Biochemist: Which surface does this nanobody cover on its target, a YhcH/YjgK/YiaL family protein?

The target is: MILDLLSNAQLYYNQGPLFTKAFEYLSQTDFSKVEKGKYELDGQNLFAIVNEYDTVSPDNEQMESHKKYIDIQYIVAGAERIGHDFLKTQTPSQAYDNEKDFMLWGEKPSFFSVLQQGMFAVFFPHDLHMPNIKIDAPAYVKKVVIKVAVQ

The starting binder is: QVQLQESGGGLVQPGSSLRLSCAASGFEFSEYLEHWVRQAPGKGPEWVSIIRLKGSVKNYATSVKGRFSISRDNPSKTLYLQMNSLRPEDSAVYYCARMSEKIGSSGPYYVEYYRGQGTQVTVSS

This is the structural model for those sequences.
Amino acid sequence: MILDLLSNAQLYYNQGPLFTKAFEYLSQTDFSKVEKGKYELDGQNLFAIVNEYDTVSPDNEQMESHKKYIDIQYIVAGAERIGHDFLKTQTPSQAYDNEKDFMLWGEKPSFFSVLQQGMFAVFFPHDLHMPNIKIDAPAYVKKVVIKVAVQ
Amino acid sequence: QVQLQESGGGLVQPGSSLRLSCAASGFEFSEYLEHWVRQAPGKGPEWVSIIRLKGSVKNYATSVKGRFSISRDNPSKTLYLQMNSLRPEDSAVYYCARMSEKIGSSGPYYVEYYRGQGTQVTVSS
């Protein structure tokens, strides 16, 4: 897992050319002018999902993980908590869905981070995460989720 | 204990209207996404509609768009589905459900965490 400001993204360019392209897209785009939707950046290897929502209670939420794609989750507006854990000996609560590229985990997060405007998190396949969680009360968030194909 | 209880189903003729209700208890209703899902005999579940926490954002399955209207009253912890211009293919058990939104490789994807016992809607001449 990586958690940082977009202004520090150059520290992570060594992850590969798709990461560099993803962070350049995030830096160069005025997301206040981008509508909710899916945007291809490099075919199936790199795409962005722009989403808007209200944050929710963590009660009865489950952590998720992905096998085919690495997540870069970037906060455009608002703030949220993300619950975290690392894959160790857990058993999935819902088996991997190959078509949708996700699986669910029933354990509670071991810790929560707070993501504010201008912050991003990177979730690799072993990073269990529970995004979209309210800080105090449900609040508006605009977020970009970049899917980076696992090489 | 989380509880969702649907009501308002029945046997009606094609072209009729029904209003379904879902009473929620055991959780902070205003902090969750709410969905209507239906299941006809011998078929898998079909997503019908979603409403976000404050009621301002609503989405519908293509099969019901323009005919069905979802709403919520957070103070009374109640979810509603107004069903107009009912058709025989709308016959199903209707469930209110608490869902989570996930981002899959094709975009947003919903995962059901909890549903009520259901209410039967039968549209037949």

Structural biologist: It covers several strands and their neighbouring loops. Numbering each chain sequentially, without an antibody scheme, CDR1 meets target Ser57 and Lys134, CDR2 lies by target Tyr53 and Asp54, and CDR3 reaches target Glu61, Glu64 and Phe102. All the structures and binding effects here come from computation rather than measurement.

Biochemist: Is tyrosine 113 to arginine positive, negative or null for affinity?

Structural biologist: Null, by prediction. This CDR3 residue trades a hydrogen bond to the backbone of target Gln62 for one to that of Asn60, perhaps an even exchange. The starting design remains the current lead.

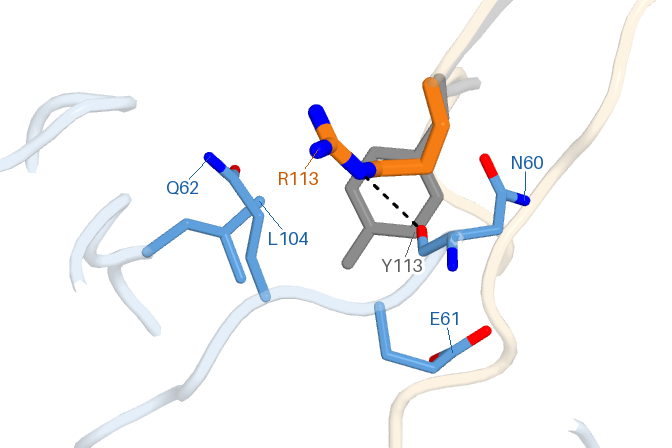
Tyrosine 113 to arginine near target Asn60, Glu61 and Gln62, with the old side chain gray, the new one orange and target residues blue. Throughout, dashed lines are the polar contacts of just the one model drawn; the text goes by what most predictions agree on, which may be fewer bonds.

Biochemist: Does binding drop with arginine 52 to glycine?

Structural biologist: Yes, predicted binding drops sharply. In CDR2, Arg52 rests against target Tyr53, despite the like charge of target Lys36 nearby. The variant cannot be placed reliably, so I can only infer that losing this packing, or loosening the loop, is costly.

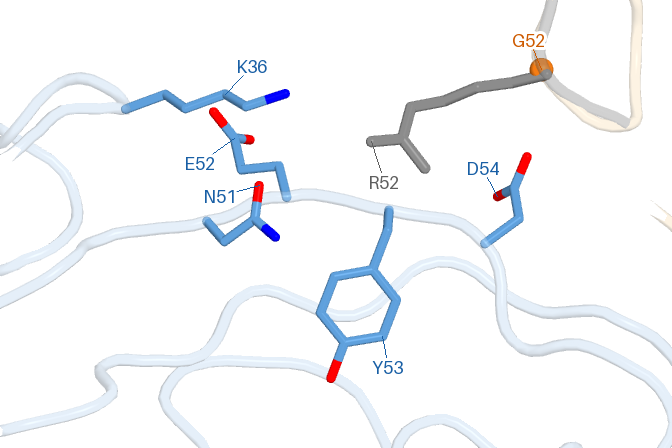
Arginine 52 to glycine, overlaid on the earlier pose, near target Lys36 and Tyr53.

Biochemist: Should a variant combining glutamate 31 to aspartate, leucine 33 to tyrosine, glutamate 101 to methionine and serine 106 to glutamate bind worse?

Structural biologist: No, it is predicted to bind better, and becomes the current lead. In CDR1, Asp31 keeps the salt bridge to target Lys134, while Tyr33 reaches the target's Asp54 backbone and Val56, where leucine had no lasting contact. In CDR3, Met101 swaps a hydrogen bond to target Asn51 for packing against Tyr53, and Glu106 pairs with target Lys38. Binder Arg52 also gains a salt bridge to target Asp54. No single change can take the credit.

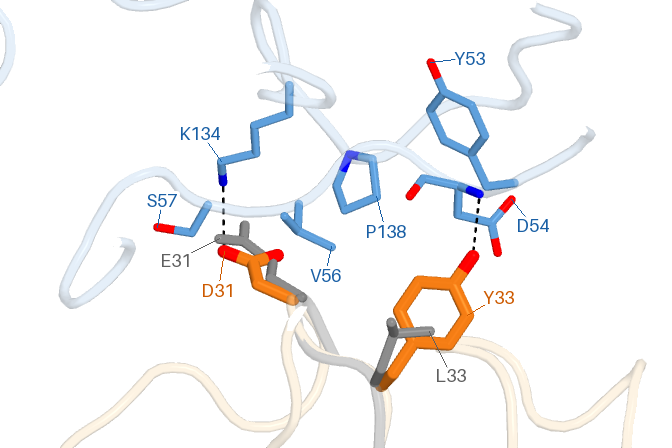
Glutamate 31 to aspartate and leucine 33 to tyrosine, near target Asp54, Val56 and Lys134.

Biochemist: Are arginine 52 to phenylalanine, glycine 104 to serine and tyrosine 113 to aspartate likely to strengthen binding?

Structural biologist: No, they are expected to weaken it. Phenylalanine cannot keep arginine's salt bridge to target Asp54, while the other two positions only graze the target beforehand. Without a dependable pose, the cause stays uncertain.

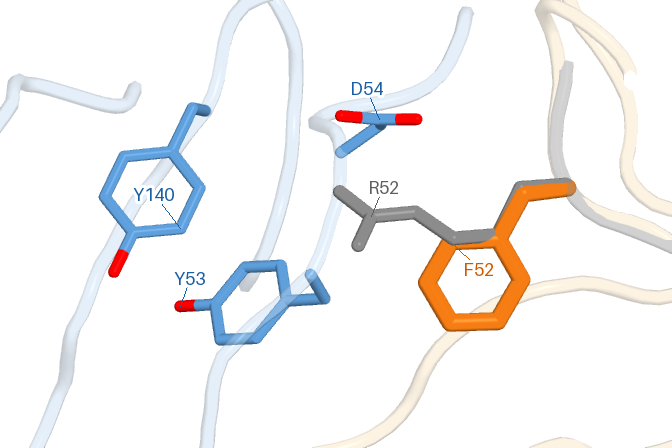
Arginine 52 to phenylalanine, overlaid on the earlier pose, near target Tyr53 and Asp54.

Biochemist: Do arginine 52 to alanine, serine 100 to histidine and tyrosine 113 to aspartate improve complementarity?

Structural biologist: No, modelled binding worsens. Binder His100 keeps serine's hydrogen bond to target Glu61 and adds packing, but Asp113 finds no steady partner. The salt bridges to target Asp54 and Lys134 both disappear, which may outweigh the gains.

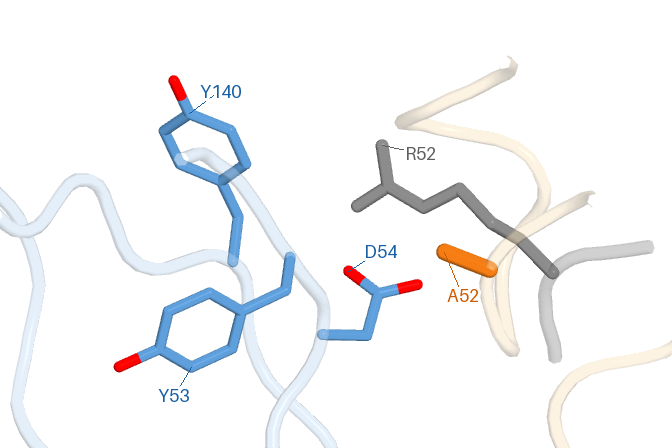
Arginine 52 to alanine beside target Tyr53, Asp54 and Tyr140.

Biochemist: How would you rate proline 108 to isoleucine for affinity?

Structural biologist: Positive, in the prediction, so it joins the current lead. This CDR3 position shifts its packing from target Ile49 to Asn51, and binder Ile103 now leans on target Lys147, though some packing elsewhere is lost. Removing proline's ring may let the loop settle better.

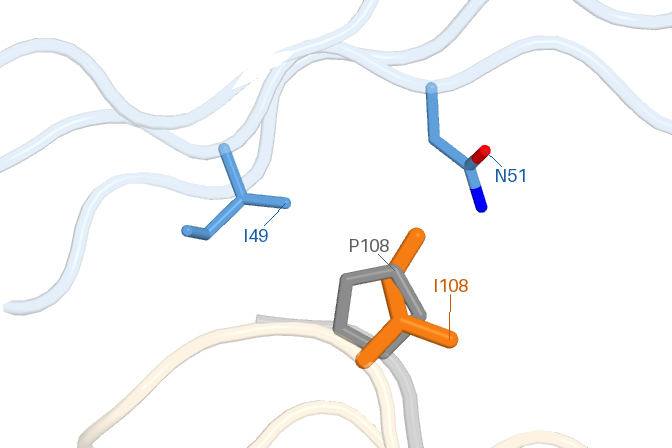
Proline 108 to isoleucine beside target Ile49 and Asn51.

Biochemist: Does binding fall with arginine 52 to histidine, glycine 104 to threonine and tyrosine 109 to leucine?

Structural biologist: Yes, computed binding falls. Binder Thr104 adds packing against target Lys100 and Phe102, and Leu109 retains tyrosine's contacts there. However, binder His52 cannot hold the salt bridge to target Asp54, and binder Glu106 loses its own to target Lys38, plausibly the greater cost.

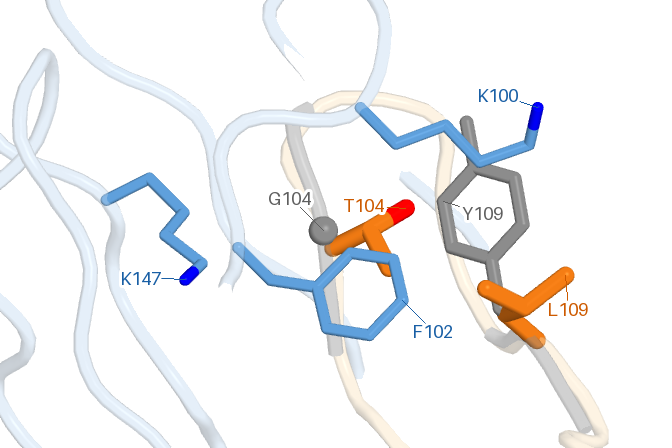
Glycine 104 to threonine and tyrosine 109 to leucine, near target Lys100 and Phe102.

Biochemist: Should arginine 52 to phenylalanine, glutamate 106 to aspartate and tyrosine 113 to aspartate do worse than the current lead?

Structural biologist: Yes, far worse by prediction, with no trustworthy pose. The charge facing target Asp54 is removed, and the shorter binder Asp106 might struggle to reach target Lys38, but that is inference from the old contacts.

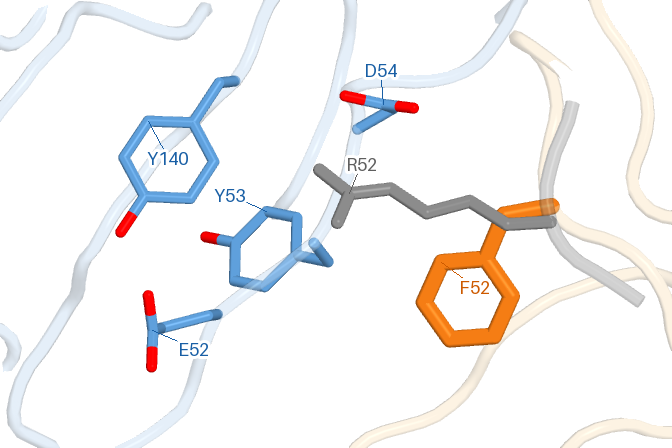
Arginine 52 to phenylalanine near target Glu52, Tyr53 and Asp54.

Biochemist: Is tyrosine 33 to arginine likely to strengthen binding?

Structural biologist: No, it is predicted to be neutral, so tyrosine stays. Arginine gives up the hydrogen bond to the target's Asp54 backbone and the contact with Val56. Binder Arg52 gains packing against target Tyr53, which may compensate.

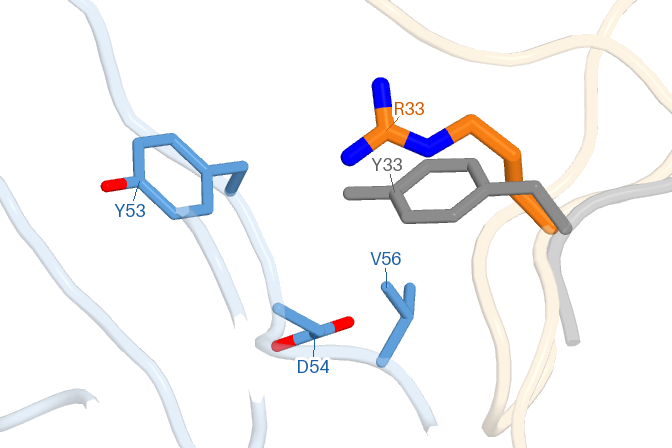
Tyrosine 33 to arginine beside target Tyr53, Asp54 and Val56.

Biochemist: Do serine 100 to histidine, isoleucine 103 to glutamine and serine 105 to leucine improve the fit?

Structural biologist: Yes, modelled binding improves, and all three enter the current lead. Binder His100 keeps the bond to target Glu61 while packing against it and Gln62. Binder Gln103 leaves target Ile49 and Lys147, stays against Val145, and hydrogen-bonds to Asn51 and, through its own backbone, Glu64. Binder Leu105 trades two of serine's hydrogen bonds for packing against target Tyr69, Lys100 and Asp101. Their contributions cannot be separated.

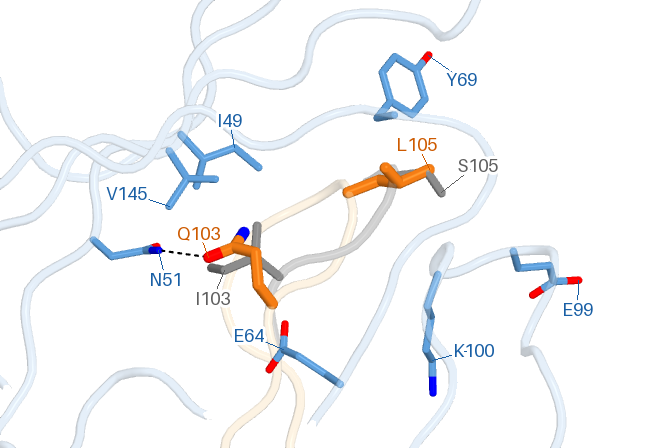
Isoleucine 103 to glutamine and serine 105 to leucine, near target Asn51, Glu64 and Tyr69.

Biochemist: How do you rate methionine 99 to alanine, glutamine 103 to leucine, tyrosine 109 to arginine and valine 111 to isoleucine together?

Structural biologist: Strongly negative for predicted affinity. Binder Leu103 loses the hydrogen bonds to target Asn51 and Glu64, and binder Arg109 puts a positive charge beside target Lys100. Either could hurt, whereas contacts at binder positions 99 and 111 change little.

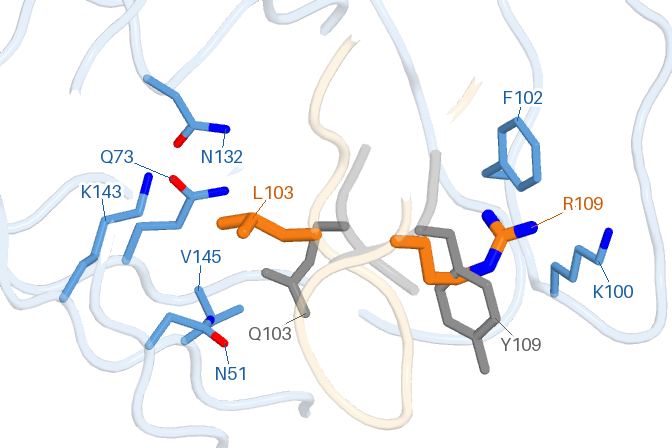
Glutamine 103 to leucine and tyrosine 109 to arginine, near target Asn51, Lys100 and Phe102.

Biochemist: Does binding drop with tyrosine 33 to phenylalanine?

Structural biologist: Yes, it drops in the model. Without the hydroxyl, the bond to the target's Asp54 backbone goes, as does contact with Val56. Arginine loses these too without a penalty, so the difference may be that phenylalanine brings no compensating contact.

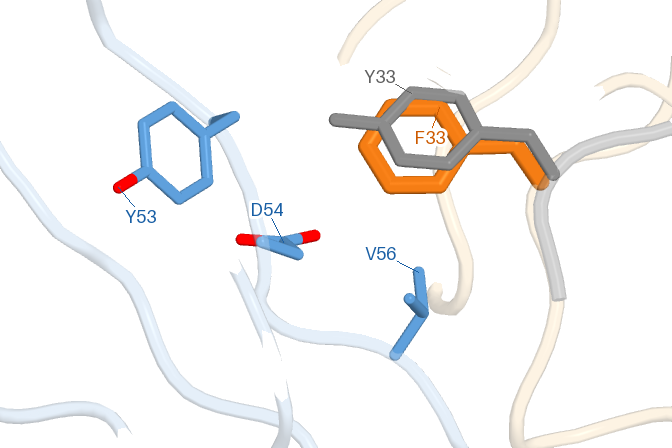
Tyrosine 33 to phenylalanine beside target Asp54 and Val56.

Biochemist: Should the leucine 53 to proline variant bind worse?

Structural biologist: No, it is expected to bind better, and becomes the current lead. Proline touches target Asp54 and Pro138 just as leucine does. Binder Arg52 gains packing against target Asp54, while binder Met101 leaves target Tyr53. These contacts hardly explain the gain; perhaps proline steadies CDR2.

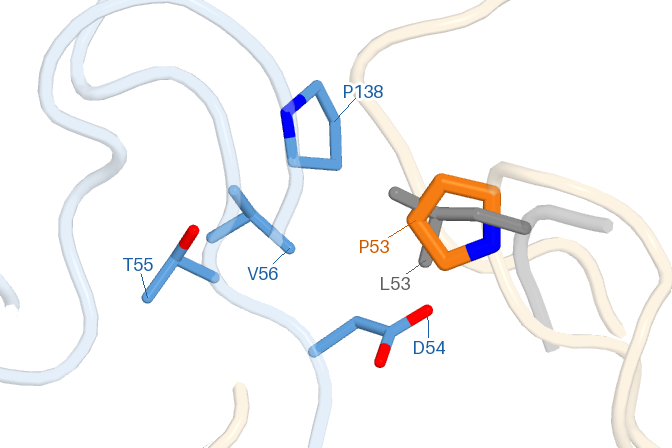
Leucine 53 to proline beside target Asp54 and Pro138.

Biochemist: Are aspartate 31 to glutamate, lysine 102 to arginine, glutamine 103 to isoleucine and glutamate 106 to serine likely to strengthen binding?

Structural biologist: No, they are predicted to weaken it greatly. Binder Glu31 and Arg102 preserve their salt bridges, but arginine loses lysine's bond to the target's Gln62 backbone and its packing against Phe102 and Leu104. Binder Ile103 forfeits glutamine's hydrogen bonds, and Ser106 lets go of target Lys38. The losses probably add up.

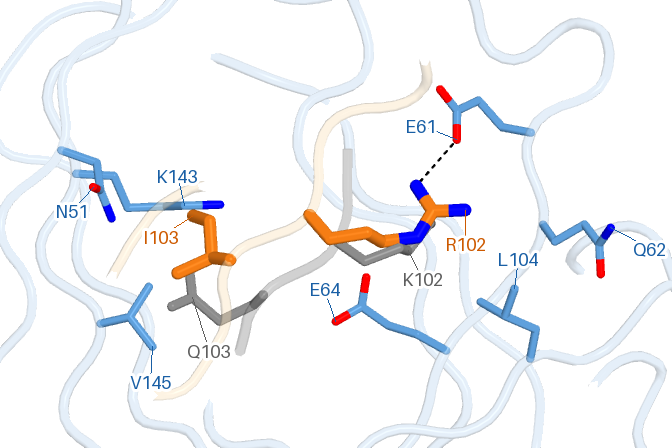
Glutamine 103 to isoleucine and lysine 102 to arginine, near target Asn51, Glu61 and Glu64.

Biochemist: Do proline 53 to arginine, lysine 54 to tyrosine, leucine 105 to aspartate and glutamate 106 to glutamine improve complementarity?

Structural biologist: No, computed binding is much worse, despite a new salt bridge from binder Arg53 to target Asp54. Binder Tyr54 loses lysine's bond to the target's Pro138 backbone, and Gln106 offers target Lys38 a hydrogen bond instead of a salt bridge. Binder Asp105 leaves target Phe47 and sets an acid against target Asp101, probably a poor match.

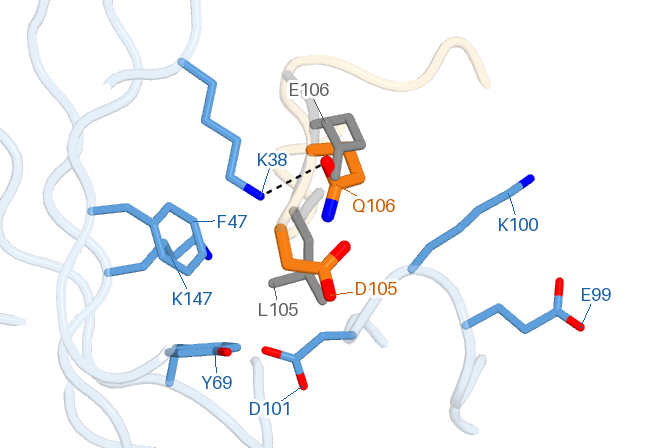
Leucine 105 to aspartate and glutamate 106 to glutamine, near target Lys38, Phe47 and Asp101.

Biochemist: Is leucine 105 to isoleucine positive, negative or null?

Structural biologist: Null, as predicted, so leucine stays. Isoleucine lacks the backbone hydrogen bond to target Lys38 but still nestles against target Phe47, Tyr69, Lys100 and Asp101, suggesting that either hydrophobic shape serves.

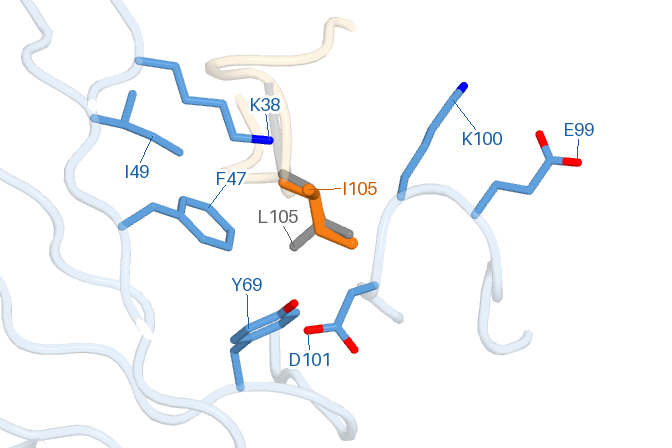
Leucine 105 to isoleucine among target Phe47, Tyr69, Lys100 and Asp101.

Biochemist: Does binding drop with histidine 100 to arginine, lysine 102 to arginine and tyrosine 109 to phenylalanine?

Structural biologist: Yes, predicted binding drops steeply. Binder Arg100 gains a salt bridge to target Glu61 and Phe109 keeps its packing, but binder Arg102 loses the links to target Glu64 and Gln62. Backbone hydrogen bonds from binder Gln103 and Leu105 also vanish, suggesting that the bulkier arginines unseat CDR3.

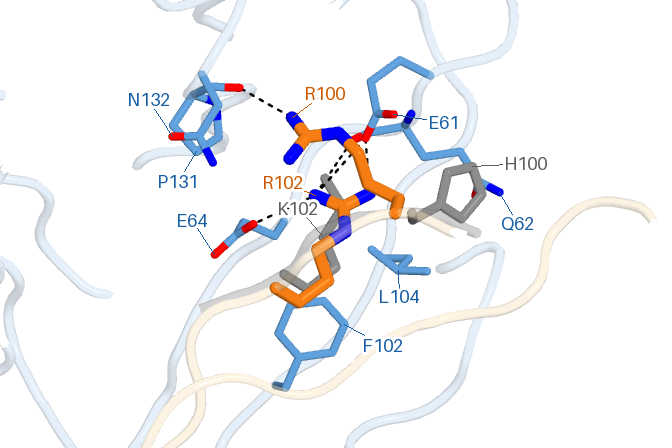
Lysine 102 to arginine and histidine 100 to arginine, near target Glu61, Gln62 and Glu64.

Biochemist: Which design comes out best overall?

Structural biologist: The one completed by leucine 53 to proline, which is predicted to bind far better than the start. It also carries Asp31, Tyr33, His100, Met101, Gln103, Leu105, Glu106 and Ile108.

Its sequence is: QVQLQESGGGLVQPGSSLRLSCAASGFEFSDYYEHWVRQAPGKGPEWVSIIRPKGSVKNYATSVKGRFSISRDNPSKTLYLQMNSLRPEDSAVYYCARMHMKQGLEGIYYVEYYRGQGTQVTVSS

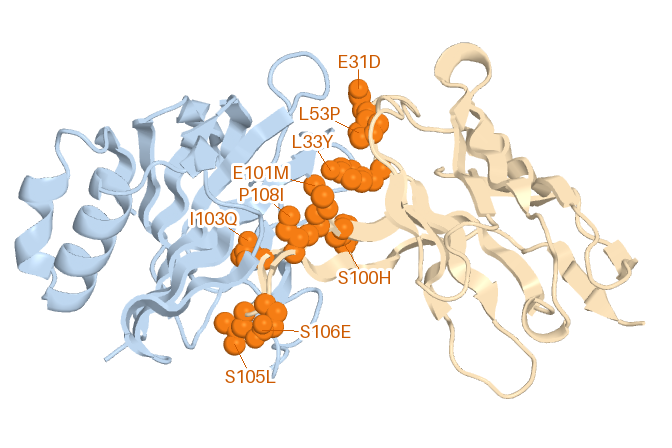
The whole final complex, with the target pale blue, the binder pale orange and side chains that differ from the start as orange spheres.

Biochemist: So what does this target want from a binder?

Structural biologist: The predictions favor well-placed opposite charges: binder Asp31 at target Lys134, Arg52 at target Asp54, Lys102 at target Glu61 and Glu64, and Glu106 at target Lys38. They also favor hydrogen-bonding side chains at binder positions 33, 100 and 103, a branched hydrophobic one at 105, and packing from 109 and 111 over target Phe102. Single changes support binder Arg52, Pro53 and Ile108, and tyrosine over phenylalanine at 33; most other preferences rest on combined changes.

They argue against replacing binder Arg52, since every such variant fares worse. More tentatively, they disfavor arginine at binder position 102, an acid at 105, a positive charge at 109, and giving up Gln103 or Glu106.